# Substitutions in a minibinder against Cyclobacteriaceae dihydrofolate reductase

The binder covers a patch of Cyclobacteriaceae dihydrofolate reductase made of loops and two helical stretches, where leucines, prolines and aromatic residues lie among polar and charged side chains.

Target sequence: MIISIIVAKATNNAIGLKGDLPWRLPADLKHFKKTTAGHHVIMGRKTFETLNKPLPGRTHLVITSNHNYKVPEGHEVVHSLEEAIAIGKEKGLEKIFILGGAEIYKLALPYSQEMIITEIEAFPEADTYFPDFDKENWVIFDKSIHHKDENNPFDFAFVTYRRKAVP

Starting 78-residue minibinder: MTIEEAMKEFAKKNKPYSDLFENIAKKNKGGKFSYRIKMVLSLHLEEGVDLLDKLFLLFNKEGKTFDDFYEMYEKYAQ

Predicted starting complex, target first:
Amino acid sequence: MIISIIVAKATNNAIGLKGDLPWRLPADLKHFKKTTAGHHVIMGRKTFETLNKPLPGRTHLVITSNHNYKVPEGHEVVHSLEEAIAIGKEKGLEKIFILGGAEIYKLALPYSQEMIITEIEAFPEADTYFPDFDKENWVIFDKSIHHKDENNPFDFAFVTYRRKAVP
Amino acid sequence: MTIEEAMKEFAKKNKPYSDLFENIAKKNKGGKFSYRIKMVLSLHLEEGVDLLDKLFLLFNKEGKTFDDFYEMYEKYAQ
């Protein structure tokens, strides 16, 4: 089973400010929806609550320490990332997506074989950052470069990283 | 394109989302149509995201609230 991180981050690793994205980038929202459609998505409780309700066509696994937390039917509460991974393996899933937040990305990095990163050429103010990772352990599998336009006011790239095989 | 014209087309395409819009309106009571709201709606909608982007700009240009958006949606989603 592939454990794939999906994230949009700026050049300074910014991913959030006060619970919001620190940019407007409609192309990234479209890319996220297309990439995750039909898959299981794993996230922390705070990230789940920003969605207002579960996203259509995705199965949500919500990580929280609150044993009384409830989610709508068809979605699941888990109490660790390892529990979410075990559910994906039990179901025979080929791929699961990690949606964050920052703490969940940090926990998921050691388990992940793939990162789908929207790399935004910007240095916004932020209070939340994508964790550091050793780029020497990763290769670029695919890269799609996009220039800013009327609707997307930043240059950005959709980059797929895959973990190198350890000798 | 006017707000009314854009809203008629948008509501026709997005009838199943009434509960989502209602929930956001209740949480945002009297508030503006913020980019955060536009983002959340964009993640949920299958169609009409381009119209939503136009409506977001028009509502903010005219100083209209998300309550105004929801009232117009209800009017045309029938």

The structures and all changes in binding come from computational prediction, with nothing measured at the bench.

Initially, binder helix 3 makes most of the contacts, reaching from target G19 to K33 and across to L51 and P56, while helices 2 and 4 touch the edges. Each step modifies the working design, meaning the best one so far.

## Step 1: L43M/F56R

Binder L43, in helix 3, rests against target L29, F32 and K33, while F56, in helix 4, lies against target R24. Replacing both is predicted to be deleterious, and the pair is dropped.

The variant cannot be placed reliably on the target. Arginine might repel target R24, and methionine might fit less well than leucine, but their effects cannot be separated.

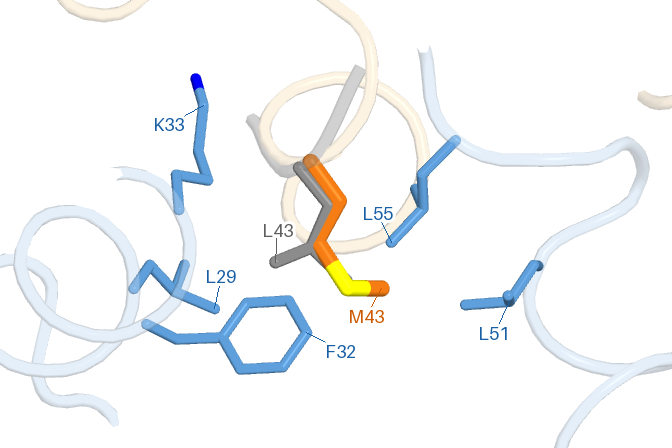
L43M beside target L29, F32, K33, L51 and L55, with the old side chain gray, the new one orange and target residues blue. Only one of the repeated predictions is pictured each time, with dashes for its possible hydrogen bonds; some don't hold up in repeat predictions, and the text doesn't count them.

## Step 2: D19E/I24V

In binder helix 2, D19 has no stable target contact and I24 only grazes target N52. The pair is predicted to be neutral and is not kept.

E19 still has no steady partner and V24 still grazes N52, so these conservative substitutions probably leave the interface much as it was.

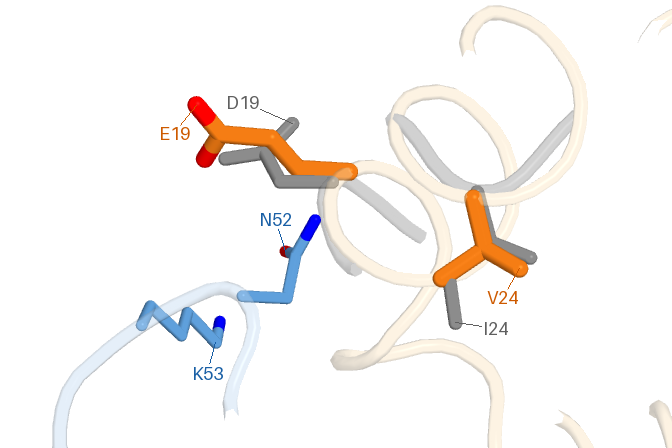
I24V and D19E, shown with target N52 and K53.

## Step 3: K27Q

Binder K27, also in helix 2, brushes target N52. Glutamine performs about equally in silico, so lysine stays.

Q27 does form a hydrogen bond to N52. An exposed bond may gain little because it replaces bonds to water.

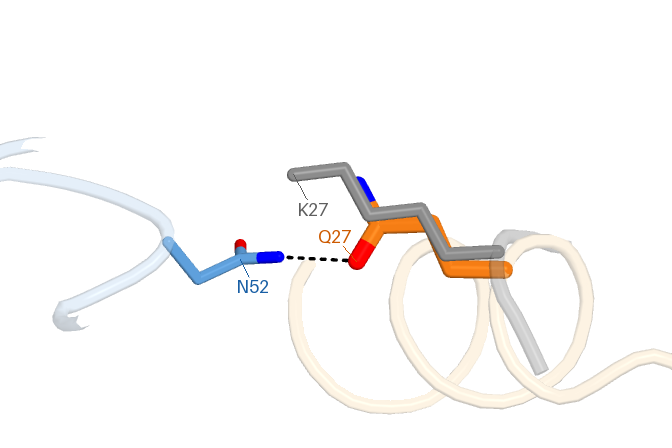
K27Q next to target N52.

## Step 4: N60E

Binder N60 sits in helix 4 without a consistent target partner. The substitution is expected to enhance affinity and joins the working design.

E60 forms a salt bridge with target R24. Glutamate adds both length and negative charge, which likely lets it engage an arginine that asparagine misses.

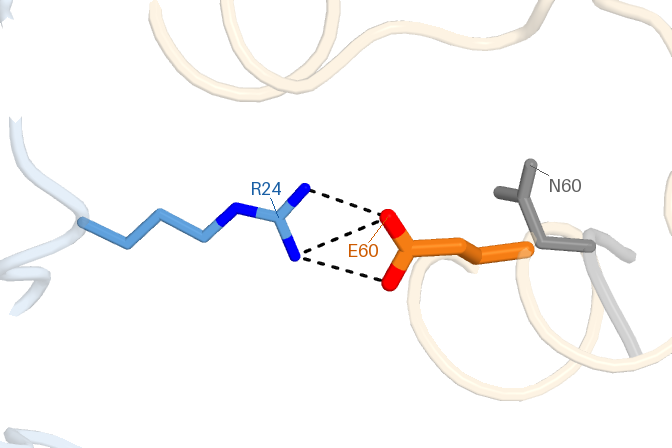
N60E with target R24.

## Step 5: D53Y/G63N

Binder D53, in helix 4, lightly touches target P26, and loop residue G63 makes no lasting contact. This variant underperforms badly in silico and is discarded.

No dependable binding pose emerges, so contacts cannot explain the loss. Glycine permits unusual backbone angles and replacing it could strain the loop, but neither substitution is tested alone.

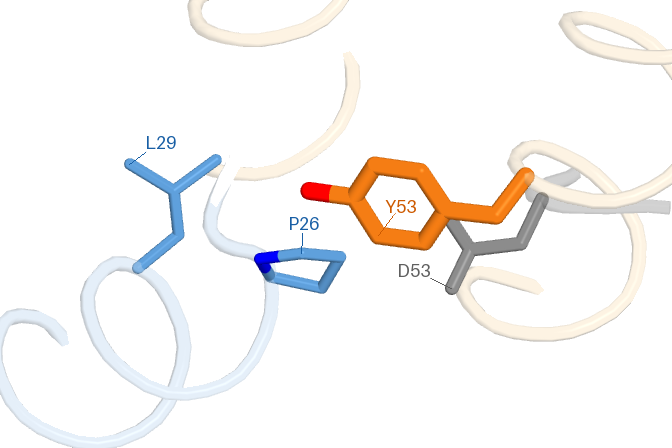
D53Y with target P26 and L29.

## Step 6: K38Y/D53Y

Binder K38, in helix 3, and D53 both skim target P26. A large gain in affinity is predicted, and both tyrosines are carried forward.

Y38 settles against target L29, and Y53 against P26 and N151. The rings probably cover nonpolar surface that the charged residues used poorly, though the credit belongs to the pair. In hindsight, step 5 may reflect harm from G63N, or a need for Y38 alongside Y53.

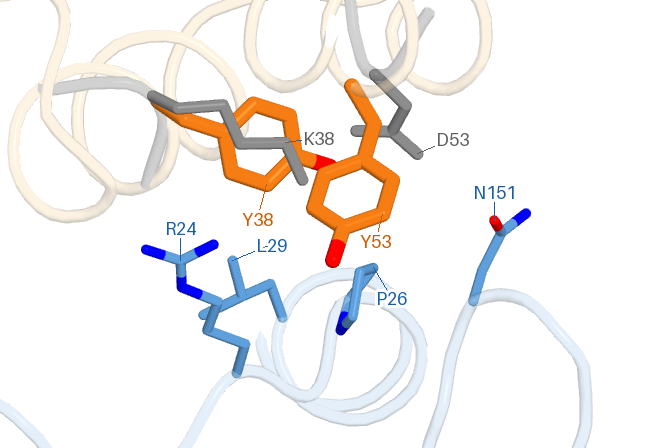
D53Y and K38Y among target R24, P26, L29 and N151.

## Step 7: K27V/E60R

Binder K27 now has no steady contact, while E60 pairs with target R24. The substitutions are expected to reduce affinity sharply and are rejected.

V27 finds no partner, and R60 puts positive charge beside target R24. Elsewhere, binder Y53 gains a hydrogen bond to the target N151 backbone, and binder H44 loses target P56. Turning attraction into repulsion is the likeliest cause.

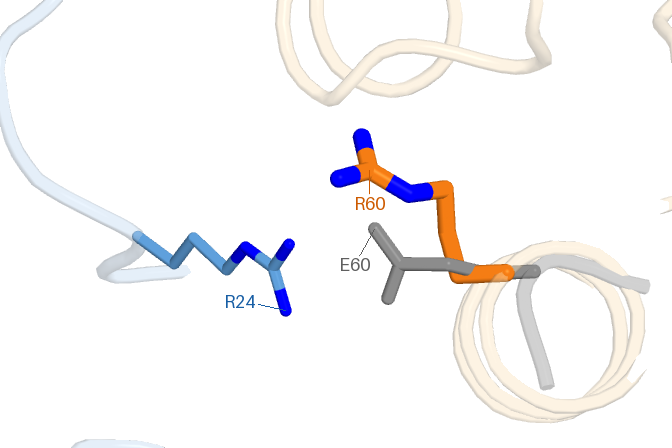
E60R with target R24.

## Step 8: Y35S/L45E

Binder Y35, in helix 3, lies against target R24 and hydrogen-bonds to the L25 backbone. Binder loop residue L45 bonds through its own backbone to target K33. The variant underperforms in silico, so neither change stays.

E45 retains the backbone bond, and S35 touches target L21 and hydrogen-bonds to D20 and R24. Binder R36 trades its D20 salt bridge for a backbone bond and contact with target T50. Binder Y38 gains target R24, F56 loses it, and H44 loses target P56. The new contacts apparently fail to compensate, perhaps because the ring helps seat the helix.

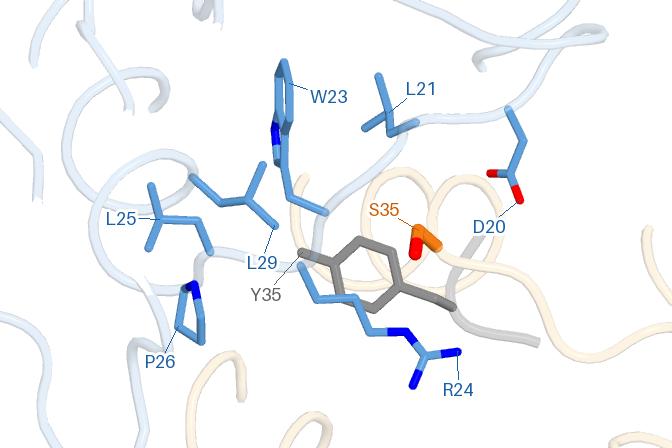
Y35S amid target D20, L21, W23, R24 and L25.

## Step 9: Y35E/Y53I

This step replaces two binder tyrosines: Y35, contacting target R24 and L25, and Y53, contacting P26 and N151. The predicted effect is deleterious, and both tyrosines remain.

E35 lies against target W23 and R24 without the L25 bond, while I53 touches R24 and P26 but not N151. Binder Y38 picks up target R24 and P26, and H44 bonds to the target K53 backbone. Even so, smaller side chains may cover this surface less well.

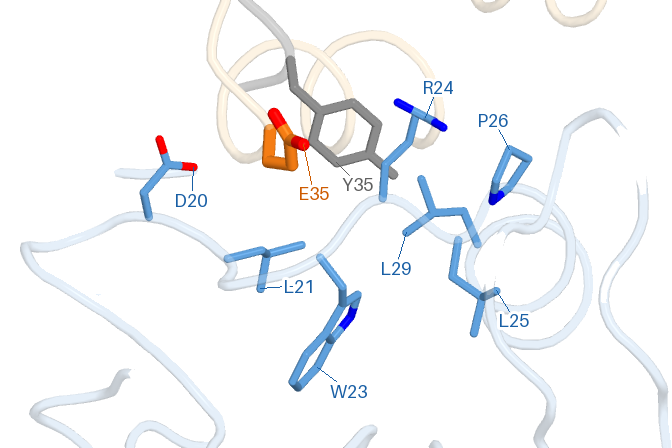
Y35E with target W23, R24, L25 and P26.

## Step 10: E60S

Serine replaces the binder glutamate that bridges to target R24. This is expected to reduce affinity, so E60 is retained.

S60 has no stable contact. Mirroring step 4, this single substitution supports the salt bridge as the source of glutamate's advantage.

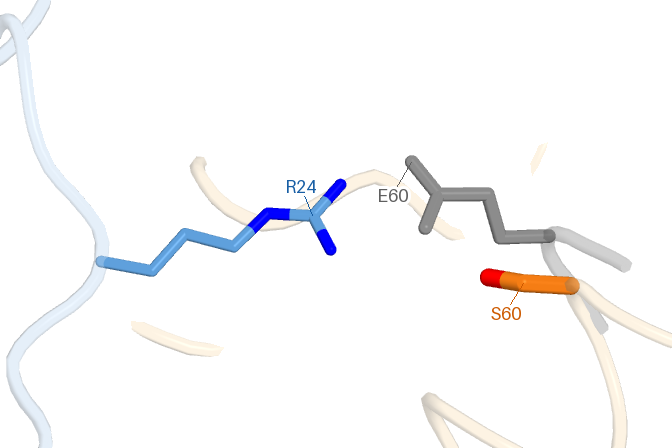
E60S with target R24.

## Step 11: F56H/E60Q

Binder F56 and E60 both engage target R24, one by packing and one by charge. The working design outperforms this variant in silico and stands.

H56 hydrogen-bonds to the arginine, while Q60 hardly reaches it. Glutamine is about the size of glutamate, which suggests that charge matters, although losing phenylalanine may contribute.

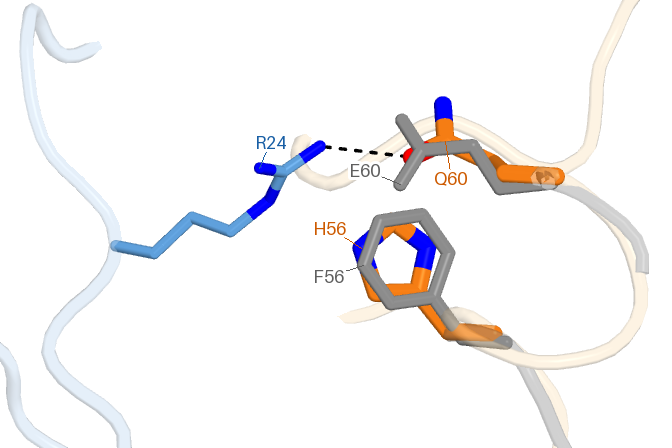
F56H and E60Q around target R24.

## Step 12: L43I

Binder L43, nestled against target L29, F32 and K33, becomes its isomer. The change is predicted to be strongly deleterious and is dropped.

I43 touches target K33 and L55, losing L29 and F32. Isoleucine branches closer to the backbone, so this site probably depends on shape as well as hydrophobicity.

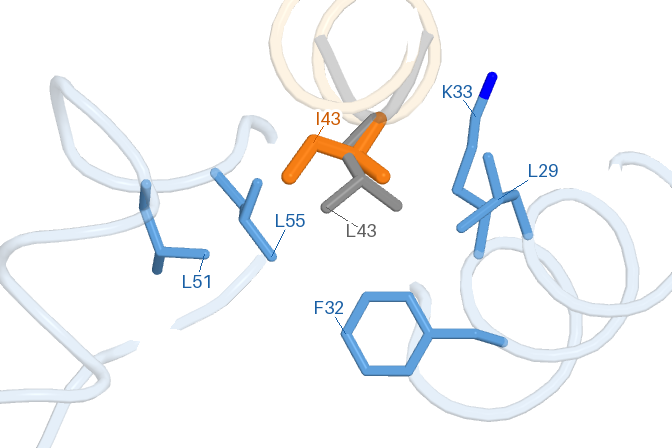
L43I among target L29, F32, K33, L51 and L55.

## Step 13: P16E/V49E

Binder P16 lies in a loop with no regular target contact, and V49, in helix 4, just reaches target K33. The pair outperforms the working design in silico, and both are adopted.

E49 forms a salt bridge with K33, whereas E16 remains unengaged. The bridge is the plausible explanation, but an indirect contribution from E16 cannot be excluded.

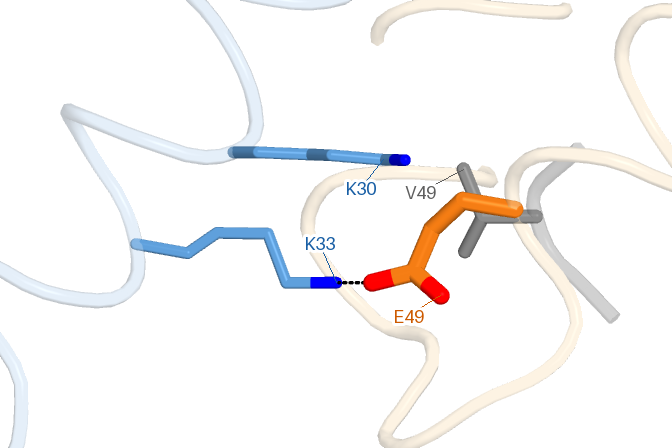
V49E with target K30 and K33.

## Step 14: I24R

Binder I24 makes only glancing contact with target N52. Arginine here is expected to reduce affinity, so isoleucine stays.

The new side chain hydrogen-bonds to N52, which does not explain the loss. Since valine was tolerated in step 2, the binder's own packing may favor a nonpolar residue.

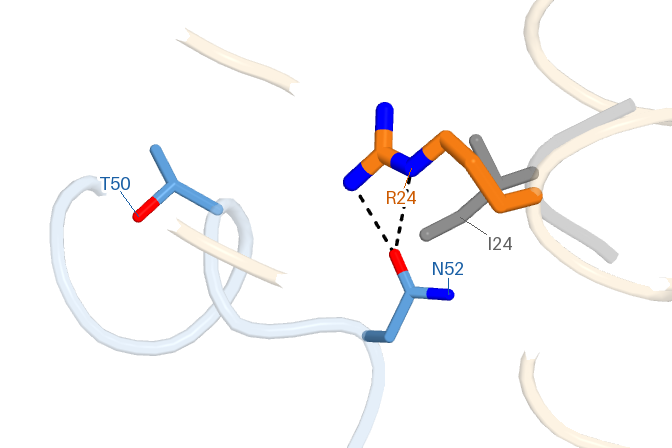
Binder I24R near target T50 and N52.

## Step 15: E49R/E60L

Binder E49 and E60 form salt bridges with target K33 and R24, respectively. Predicted affinity falls steeply, and both glutamates are kept.

The variant's placement is too uncertain to read contacts from. Removing both bridges while adding positive charge near target lysines is a likely cause.

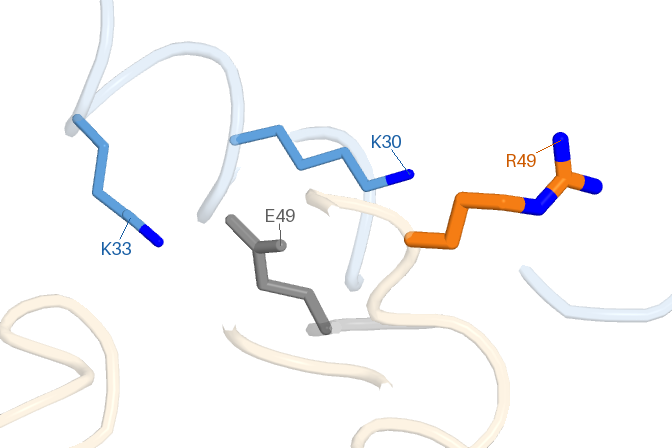
E49R laid onto the earlier design's pose, with target K30 and K33.

## Step 16: R36A

Binder R36, in helix 3, hydrogen-bonds to the target G19 backbone and forms a salt bridge with D20. Alanine is predicted to be neutral, leaving the working design unchanged.

A36 only brushes D20. Arginine's bonds may do little more than repay the cost of desolvating and ordering its long side chain.

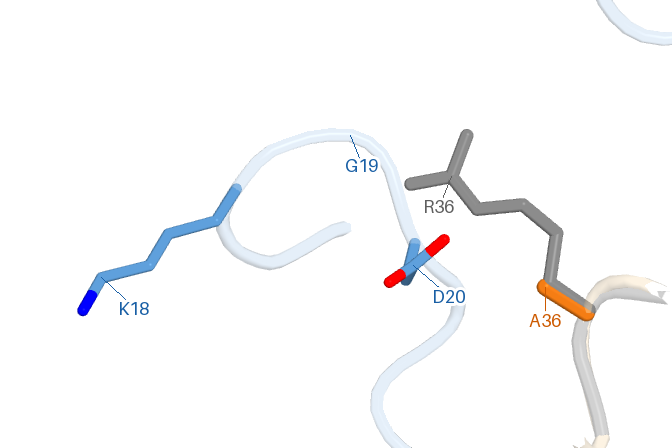
R36A beside target K18, G19 and D20.

## The final design: P16E/K38Y/V49E/D53Y/N60E

The best design combines steps 4, 6 and 13. It far outperforms the start in silico, and its interface is predicted with confidence.

Final sequence: MTIEEAMKEFAKKNKEYSDLFENIAKKNKGGKFSYRIYMVLSLHLEEGEDLLYKLFLLFEKEGKTFDDFYEMYEKYAQ

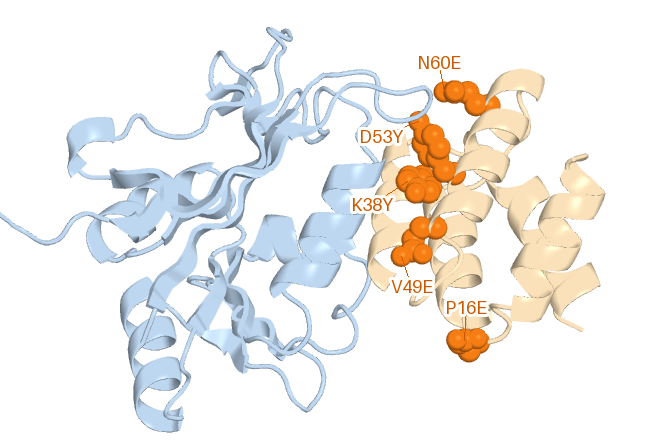
The whole final complex, with the target pale blue, the binder pale orange and the substituted side chains as orange spheres.

## What this target wants

The predictions favor a closely fitted nonpolar center on binder helix 3, especially leucine at 43 against target F32 and K33. Binder M39, V40, S42 and H44 also make contacts but were never varied. Aromatic residues are favored around this center: Y35 and F56 on target R24, Y38 on L29, and Y53 on P26 and N151, although all that evidence comes from paired substitutions.

On helix 4, the predictions favor acidic residues facing the target's basic ones: E60 for R24 and probably E49 for K33. The unvaried binder D50 also pairs with target K30.

They argue against positive charge at binder positions 49 and 60, isoleucine at 43, and shrinking the aromatic residues. Extra hydrogen bonds to target N52 bring no predicted gain, and binder R36 appears dispensable despite its salt bridge.